# Fitting a nanobody to a DUF5062 domain-containing protein

This site posed a problem of mixed chemistry: aromatic and aliphatic side chains lay among charged groups, beside a loop with exposed backbone. A binder had to cover the nonpolar surface while leaving the polar groups solvated or hydrogen-bonded. The target was a DUF5062 domain-containing protein from Gammaproteobacteria.

Target sequence: MKKIKHEAQLLKKALQIGEQYARKRGFATFDEGTSNKVKIECIYRLLVEDKVLVPLAVDKEDGPNMKHKLVLWIHKQLPEGHPLLQD

Starting nanobody: QVQLQESGGGLVAAGGSLRLSCAASGNIGFILSMGWYRQAPGKERELVASITFYGKTDYADSVKGRFTISRDNAKNTVYLAMASLKPEDTAVYYCAALVFPRAVPGVDDSGVTTYWGQGTQVTVSS

Here is the predicted structure of the unmutated complex.
Amino acid sequence: MKKIKHEAQLLKKALQIGEQYARKRGFATFDEGTSNKVKIECIYRLLVEDKVLVPLAVDKEDGPNMKHKLVLWIHKQLPEGHPLLQD
Amino acid sequence: QVQLQESGGGLVAAGGSLRLSCAASGNIGFILSMGWYRQAPGKERELVASITFYGKTDYADSVKGRFTISRDNAKNTVYLAMASLKPEDTAVYYCAALVFPRAVPGVDDSGVTTYWGQGTQVTVSS
């Protein structure tokens, strides 16, 4: 699997945008103590339910793969020339 | 905002079987996992079994091979099939759910939260 540059910053952005998406869809706000693992699962499931993401195969549905899906989701949405898409 | 309703408890002879049910209702959103805990008099509450939305299960060593957890995601319901019951299984059994709830206007915004049922008594006699 190819590494994506700025993966940590892309994940941070994905969780920020994903939480805003969840709020617009009527979900509660994440507390400060909510782990990234839990946030990733919540956002992943919501995006799959809304058909924004194609679900992982059942045997691949784990924390690292859900994280990677969110990173790719944000990577594809950033406008051309965005700093997180640059080397 | 989320209510858990347990059923299926009762008195059963040693070696017998019971099936517990727990249905979630209310302002659910997503249920991330559900499970069963139990508490016997004078003891701490302990995990019996849990199951994630995607079906991964976890069992206490004391119940492995005798108890089976399952779920019906469409009904937001979890089940515990208990077989080969022993007197030491006597306890109040509590349903628990880890939930990402929908926001409720005027209610404190809790985020991802564990909700608990009121408990159902299981008594195993010899």

All structures and binding outcomes here were computational estimates, and none was measured. Numbering ran sequentially along each chain, without an antibody scheme.

Initially, the nanobody's CDR1 and CDR2 faced the region around target Arg45 and Glu61, while CDR3 followed the target loop containing Phe27. Each round modified the incumbent, the best design up to that point.

## Round 1

Phe53→Gln and Val112→Ile changed two binder residues that had rested against the target, the first on Arg45 and the second on Phe30 and Val38. By the model, the variant was less likely to bind than the starting design. It had no reliable pose, so the cause was uncertain; glutamine may have covered the arginine less well than a flat ring.

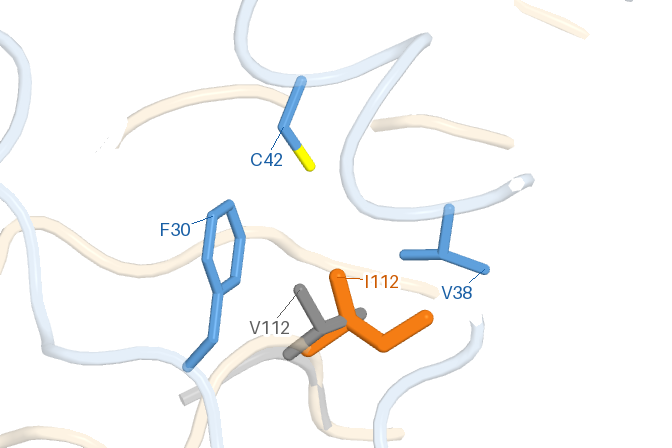
Val112→Ile overlaid near target Phe30, Val38 and Cys42, with the old side chain gray, the new one orange and target residues blue. Only one of the repeated predictions is pictured each time, with dashes for its possible hydrogen bonds; only those that persist from model to model count as bonds in the text.

## Round 2

Phe100→Glu replaced a CDR3 ring nestled among target Phe27, Phe30 and Cys42, and Ser110→Lys replaced a residue grazing target Thr29 and Asp31. Predicted binding became far less likely. No dependable placement emerged, but burying a carboxylate in that nonpolar pocket would probably have been costly.

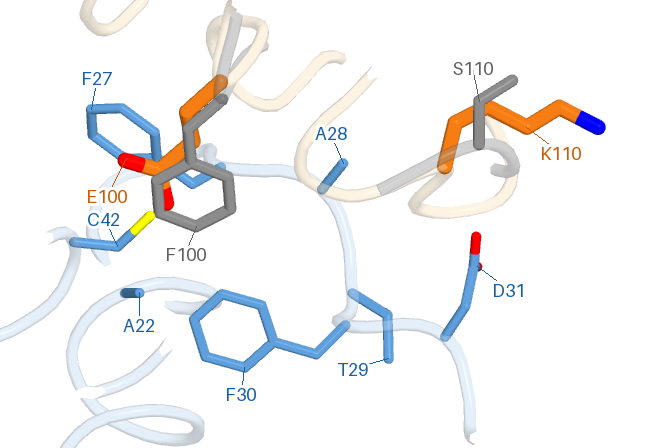
Phe100→Glu and Ser110→Lys overlaid near target Phe27, Phe30, Asp31 and Cys42.

## Round 3

Pro101→Tyr and Ala103→Gly altered residues whose backbones hydrogen-bonded to those of target Ala28 and Gly26, respectively. The model judged this pair far less likely to bind and could not place it with confidence. Both substitutions allowed more backbone freedom, which may have loosened this stretch of CDR3.

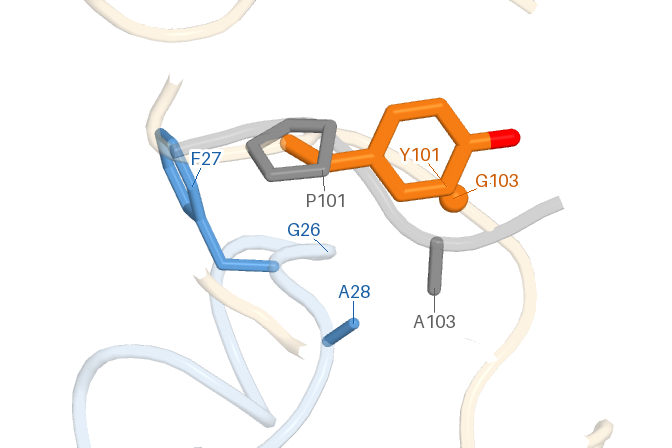
Pro101→Tyr and Ala103→Gly beside target Gly26, Phe27 and Ala28.

## Round 4

Leu32→Trp enlarged a CDR1 side chain lying against target Glu41 and Cys42, while Pro101→Ile removed the ring touching target Ala28. The computed likelihood of binding fell sharply. The pose was unresolved, though tryptophan may have been too bulky to sit against the helix.

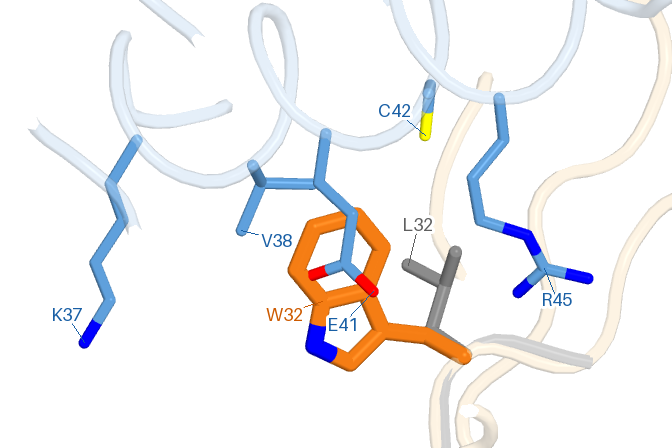
Leu32→Trp overlaid near target Val38, Glu41, Cys42 and Arg45.

## Round 5

Phe100→Met changed the contact with target Phe27, Phe30 and Cys42, and Ala103→Val added branching where the backbone met target Gly26. This variant was predicted to be less likely to bind. It gave no trustworthy contacts to inspect; possibly flexible methionine, although nonpolar, was an incomplete stand-in for an aromatic ring.

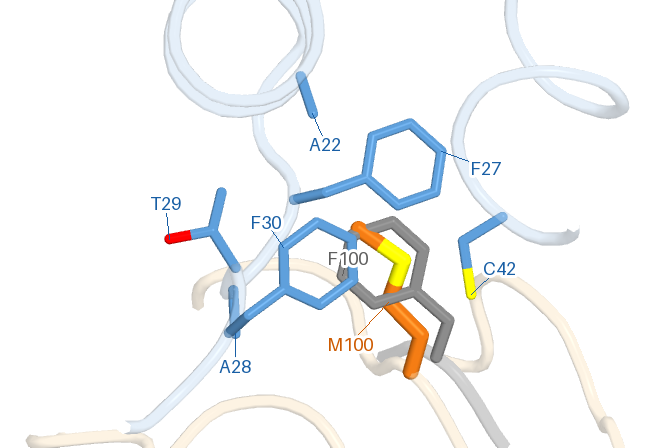
Phe100→Met among target Ala22, Phe27, Phe30 and Cys42.

## Round 6

In CDR1, Phe30→Thr came with Ile31→Tyr. The binder's Phe30 had lain against target Phe27, Arg45, Leu46 and Glu49, whereas Ile31 had no consistent partner. Binding was far less likely in the model, and the starting design remained the incumbent. No settled pose was found, but small, polar threonine may have covered too little of that patch.

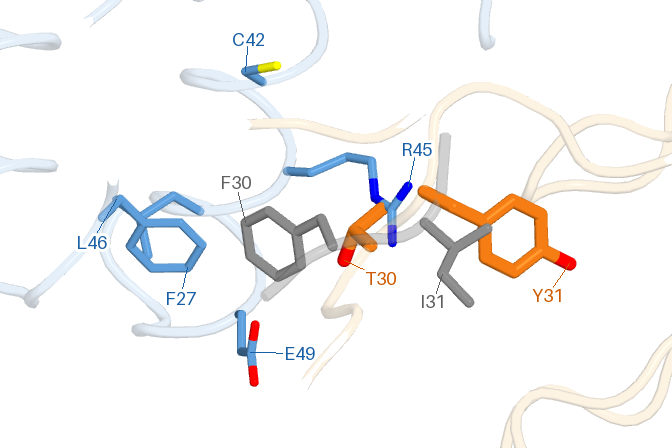
Binder Phe30→Thr and Ile31→Tyr overlaid near target Phe27, Arg45, Leu46 and Glu49.

## Round 7

Asp109→Val and Ser110→Pro changed neighbors in CDR3. The aspartate had leaned on target Ala28, and the serine had brushed target Thr29 and Asp31. The model rated the result far more likely to bind, and both substitutions entered the incumbent.

Val109 only skimmed target Ala28, as Pro110 did Ala28 and Asp31, but the backbone of binder Gly111 gained a hydrogen bond to target Asp31. Proline may have steadied the loop, and removing a negative charge near Asp31 may have eased repulsion. Their contributions could not be separated.

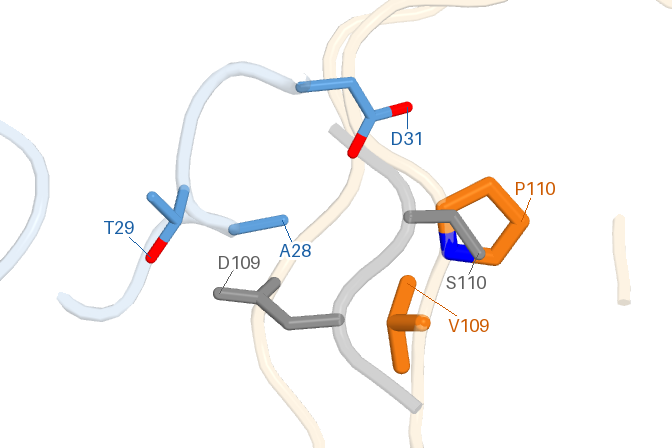
Asp109→Val and Ser110→Pro beside target Ala28, Thr29 and Asp31.

## Round 8

Arg102→Trp and Val112→Trp introduced two indoles. Binder Arg102 had touched target Phe27 and hydrogen-bonded to the backbone of target Arg25, close to that residue's like charge; Val112 had met target Phe30 and Val38. Against the new incumbent, modelled binding was much less likely. No reliable complex formed, and crowding at either position was a plausible cause.

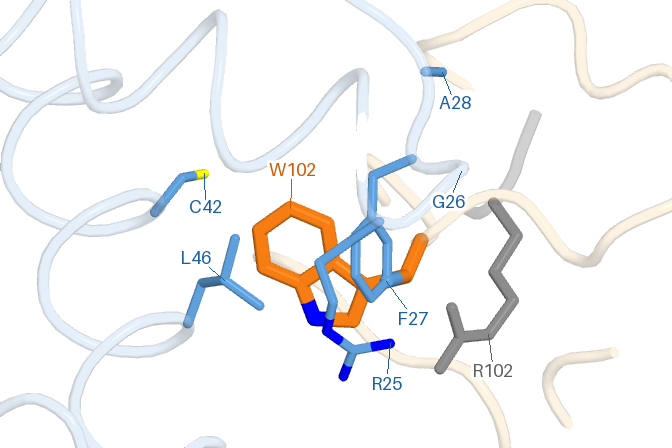
Arg102→Trp near target Arg25, Gly26 and Phe27.

## Round 9

Phe100→Ile replaced the ring now surrounded by target Ala22, Phe27, Phe30 and Cys42, and Val109→Phe enlarged a residue in glancing contact with target Ala28. The prediction made this design far less likely to bind. Its placement was uncertain, but branched isoleucine may have fitted poorly where a flat ring had been.

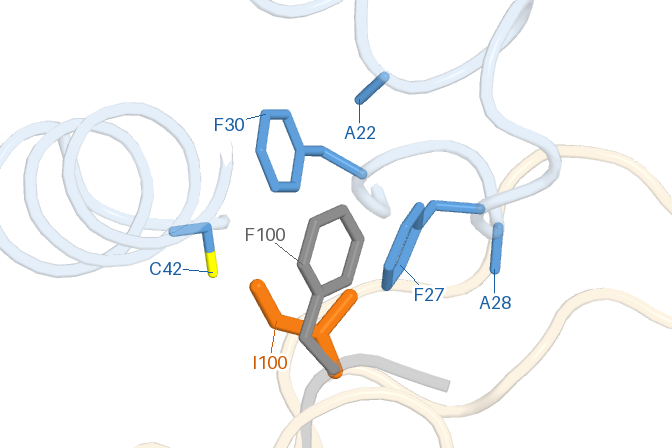
Phe100→Ile overlaid among target Ala22, Phe27, Phe30 and Cys42.

## Round 10

The binder received Phe30→Ile and Pro101→Asn. Its phenylalanine had touched target Phe27, Arg45, Leu46 and Glu49, and its proline had both rested on and hydrogen-bonded to target Ala28. By the model, the pair was more likely to bind, and both were carried forward.

Ile30 kept those partners except Glu49, and Asn101 kept the backbone bond, suggesting that neither ring was essential. Binder Tyr54 gained packing against target Val48 and Pro55, as did Val109 against target Ala28. Binder Arg102 lost both its hydrogen bond and its charge proximity to target Arg25, and Gly111 lost its bond to target Asp31. The benefit may have come from this broader resettling.

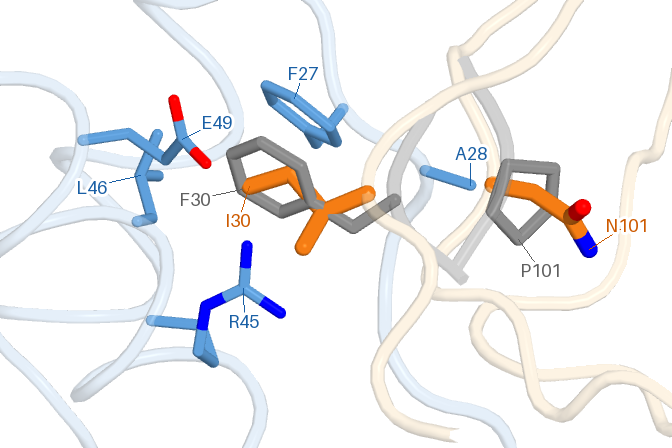
Binder Phe30→Ile and Pro101→Asn with target Phe27, Ala28, Arg45, Leu46 and Glu49.

## Round 11

Phe100→Thr took the ring out of the pocket around target Phe27 and Cys42, while Arg102→Phe replaced another side chain touching Phe27. The computed chance of binding dropped steeply. The nanobody adopted a different pose, with Thr100 on target Ile17 and Phe102 against target Lys13, Ile17, Ile74 and Leu78. That move suggested the original site had lost an anchor.

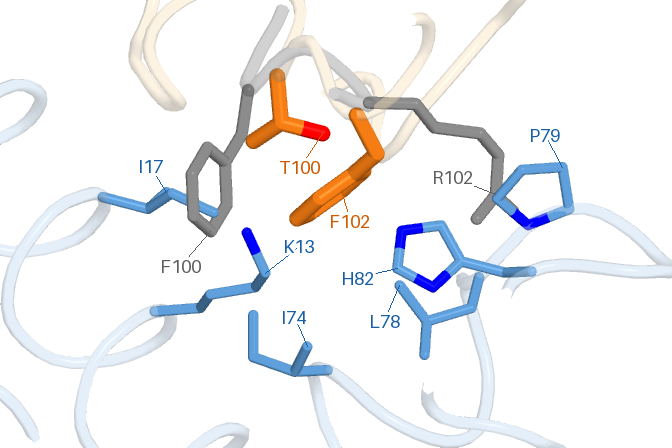
Phe100→Thr and Arg102→Phe with target Lys13, Ile17, Ile74 and Leu78.

## Round 12

Gly29→Asn and Gly55→Glu gave side chains to binder positions that had just reached target Phe27 and Val58, respectively. The variant came out far less likely to bind in the model. Neither new residue held a contact, binder Arg102 returned toward target Arg25, and Val109 lost its packing on target Ala28. These modest shifts did not explain so large a loss; perhaps a loop needed glycine's backbone angles.

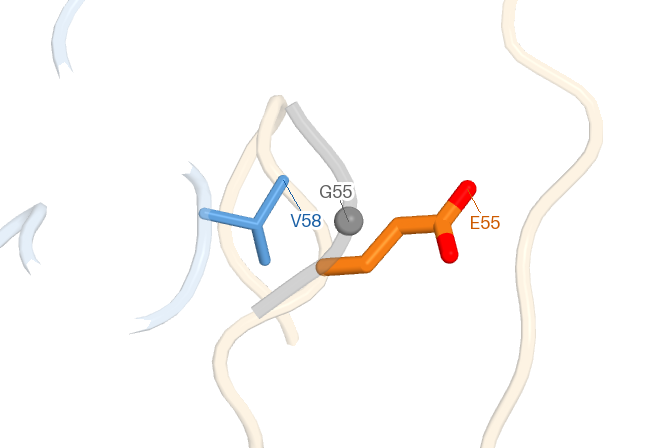
Gly55→Glu near target Val58.

## Round 13

Leu32→Asn changed a residue lying on target Glu41, Cys42 and Arg45, and Leu98→Phe changed one that scarcely reached Glu41. The model found binding about as likely as before, so the incumbent stayed. Asn32 touched the same partners only lightly, Phe98 settled on target Val38, and binder Tyr54 lost target Glu61. New packing may have offset what was given up.

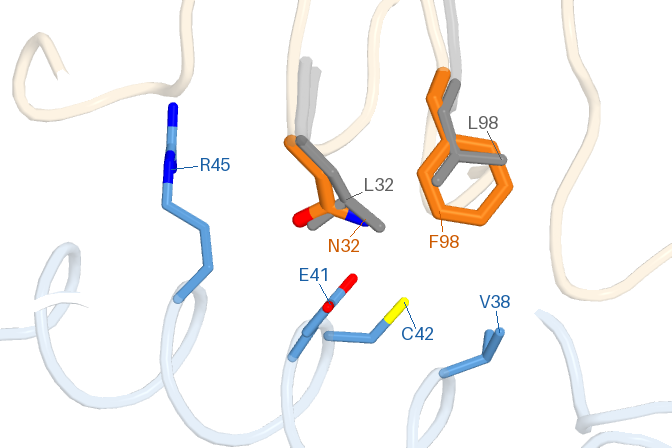
Leu32→Asn and Leu98→Phe beside target Val38, Glu41, Cys42 and Arg45.

## Round 14

Gly55→Trp added bulk at a marginal contact with target Val58, and Phe100→Leu replaced the ring among target Ala22, Phe27, Phe30 and Cys42. Together they made predicted binding far less likely. Trp55 found no steady partner, and Leu100 no longer reached Ala22. Binder Leu32, Thr52 and Tyr54 lost contacts with target Glu41, Glu61 and Val48, respectively. An underfilled pocket, a distorted CDR2 or both could have been responsible.

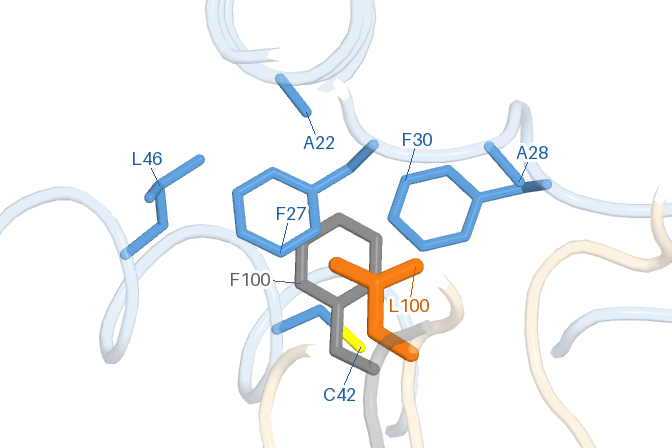
Phe100→Leu among target Ala22, Phe27, Phe30 and Cys42.

## Round 15

Phe53→Trp enlarged the ring on target Arg45, and Asn101→Pro restored proline at the backbone bond to target Ala28. This design was less likely to bind, according to the model. Trp53 added target Tyr44 and Pro101 kept the bond, but binder Thr52 lost its hydrogen bond to target Glu61, while Leu32 and Tyr54 came off target Arg45 and Val48. The contacts gained apparently did not repay those losses.

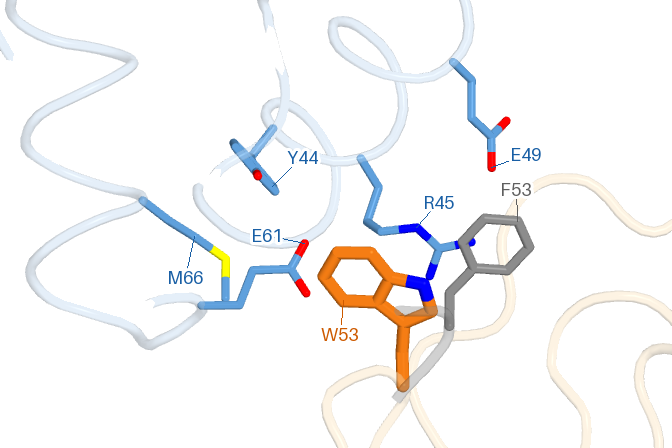
Phe53→Trp near target Tyr44, Arg45 and Glu61.

## Round 16

Asn101→Val changed the residue bonded to target Ala28, and Pro110→Gly changed one lightly touching target Ala28, Thr29 and Asp31. The modelled likelihood of binding declined. Both new residues preserved those contacts, yet binder Leu32, Thr52 and Tyr54 lost the same interactions as in round 15. A more flexible CDR3 may have altered how the other loops sat.

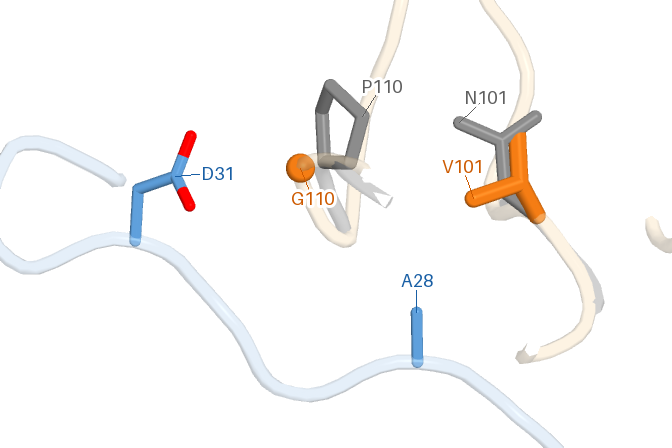
Asn101→Val and Pro110→Gly beside target Ala28 and Asp31.

## The resulting design

The best design came from round 10 and carried Phe30→Ile, Pro101→Asn, Asp109→Val and Ser110→Pro. By the model, it was far more likely to bind than the start, with a confidently predicted interface.

Final nanobody: QVQLQESGGGLVAAGGSLRLSCAASGNIGIILSMGWYRQAPGKERELVASITFYGKTDYADSVKGRFTISRDNAKNTVYLAMASLKPEDTAVYYCAALVFNRAVPGVDVPGVTTYWGQGTQVTVSS

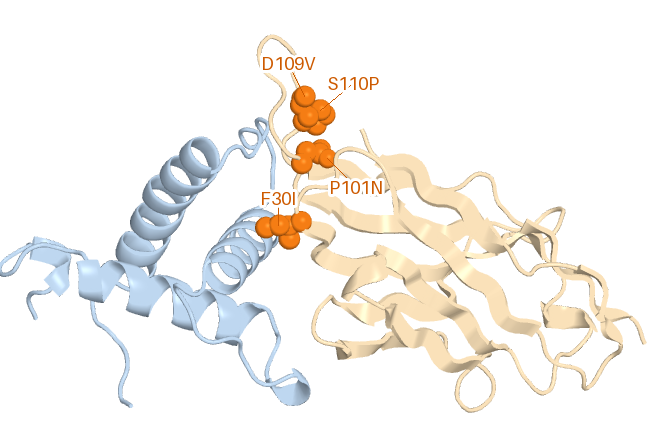
The final complex, with the target pale blue, the binder pale orange and side chains that differ from the start as orange spheres.

## What this target wanted from a binder

Because substitutions came in pairs, preferences at single positions remained inferences. The predictions most consistently favored phenylalanine at binder position 100, among target Ala22, Phe27, Phe30 and Cys42. Every variant replacing it fared worse, whether with a charged, polar or aliphatic residue.

Around that anchor, they favored nonpolar cover: Ile30 against target Phe27, Arg45 and Leu46, compact Val112 against target Phe30 and Val38, and the rings of Phe53 and Tyr54 on target Arg45. Leu32 also covered the helix, although asparagine was tolerated there alongside Phe98.

The favored polar contacts ran largely through backbone, pairing binder Asn101, Ala103 and Gly111 with target Ala28, Gly26 and Thr29, while binder Thr52 and Lys56 hydrogen-bonded to target Glu61. Near target Asp31, the model preferred uncharged Val109 with rigid Pro110.

The predictions argued against tryptophan at binder positions 32, 53, 55, 102 or 112, against replacing the glycines at 29 and 55, and against gaining a local contact at the expense of those made by neighboring loops.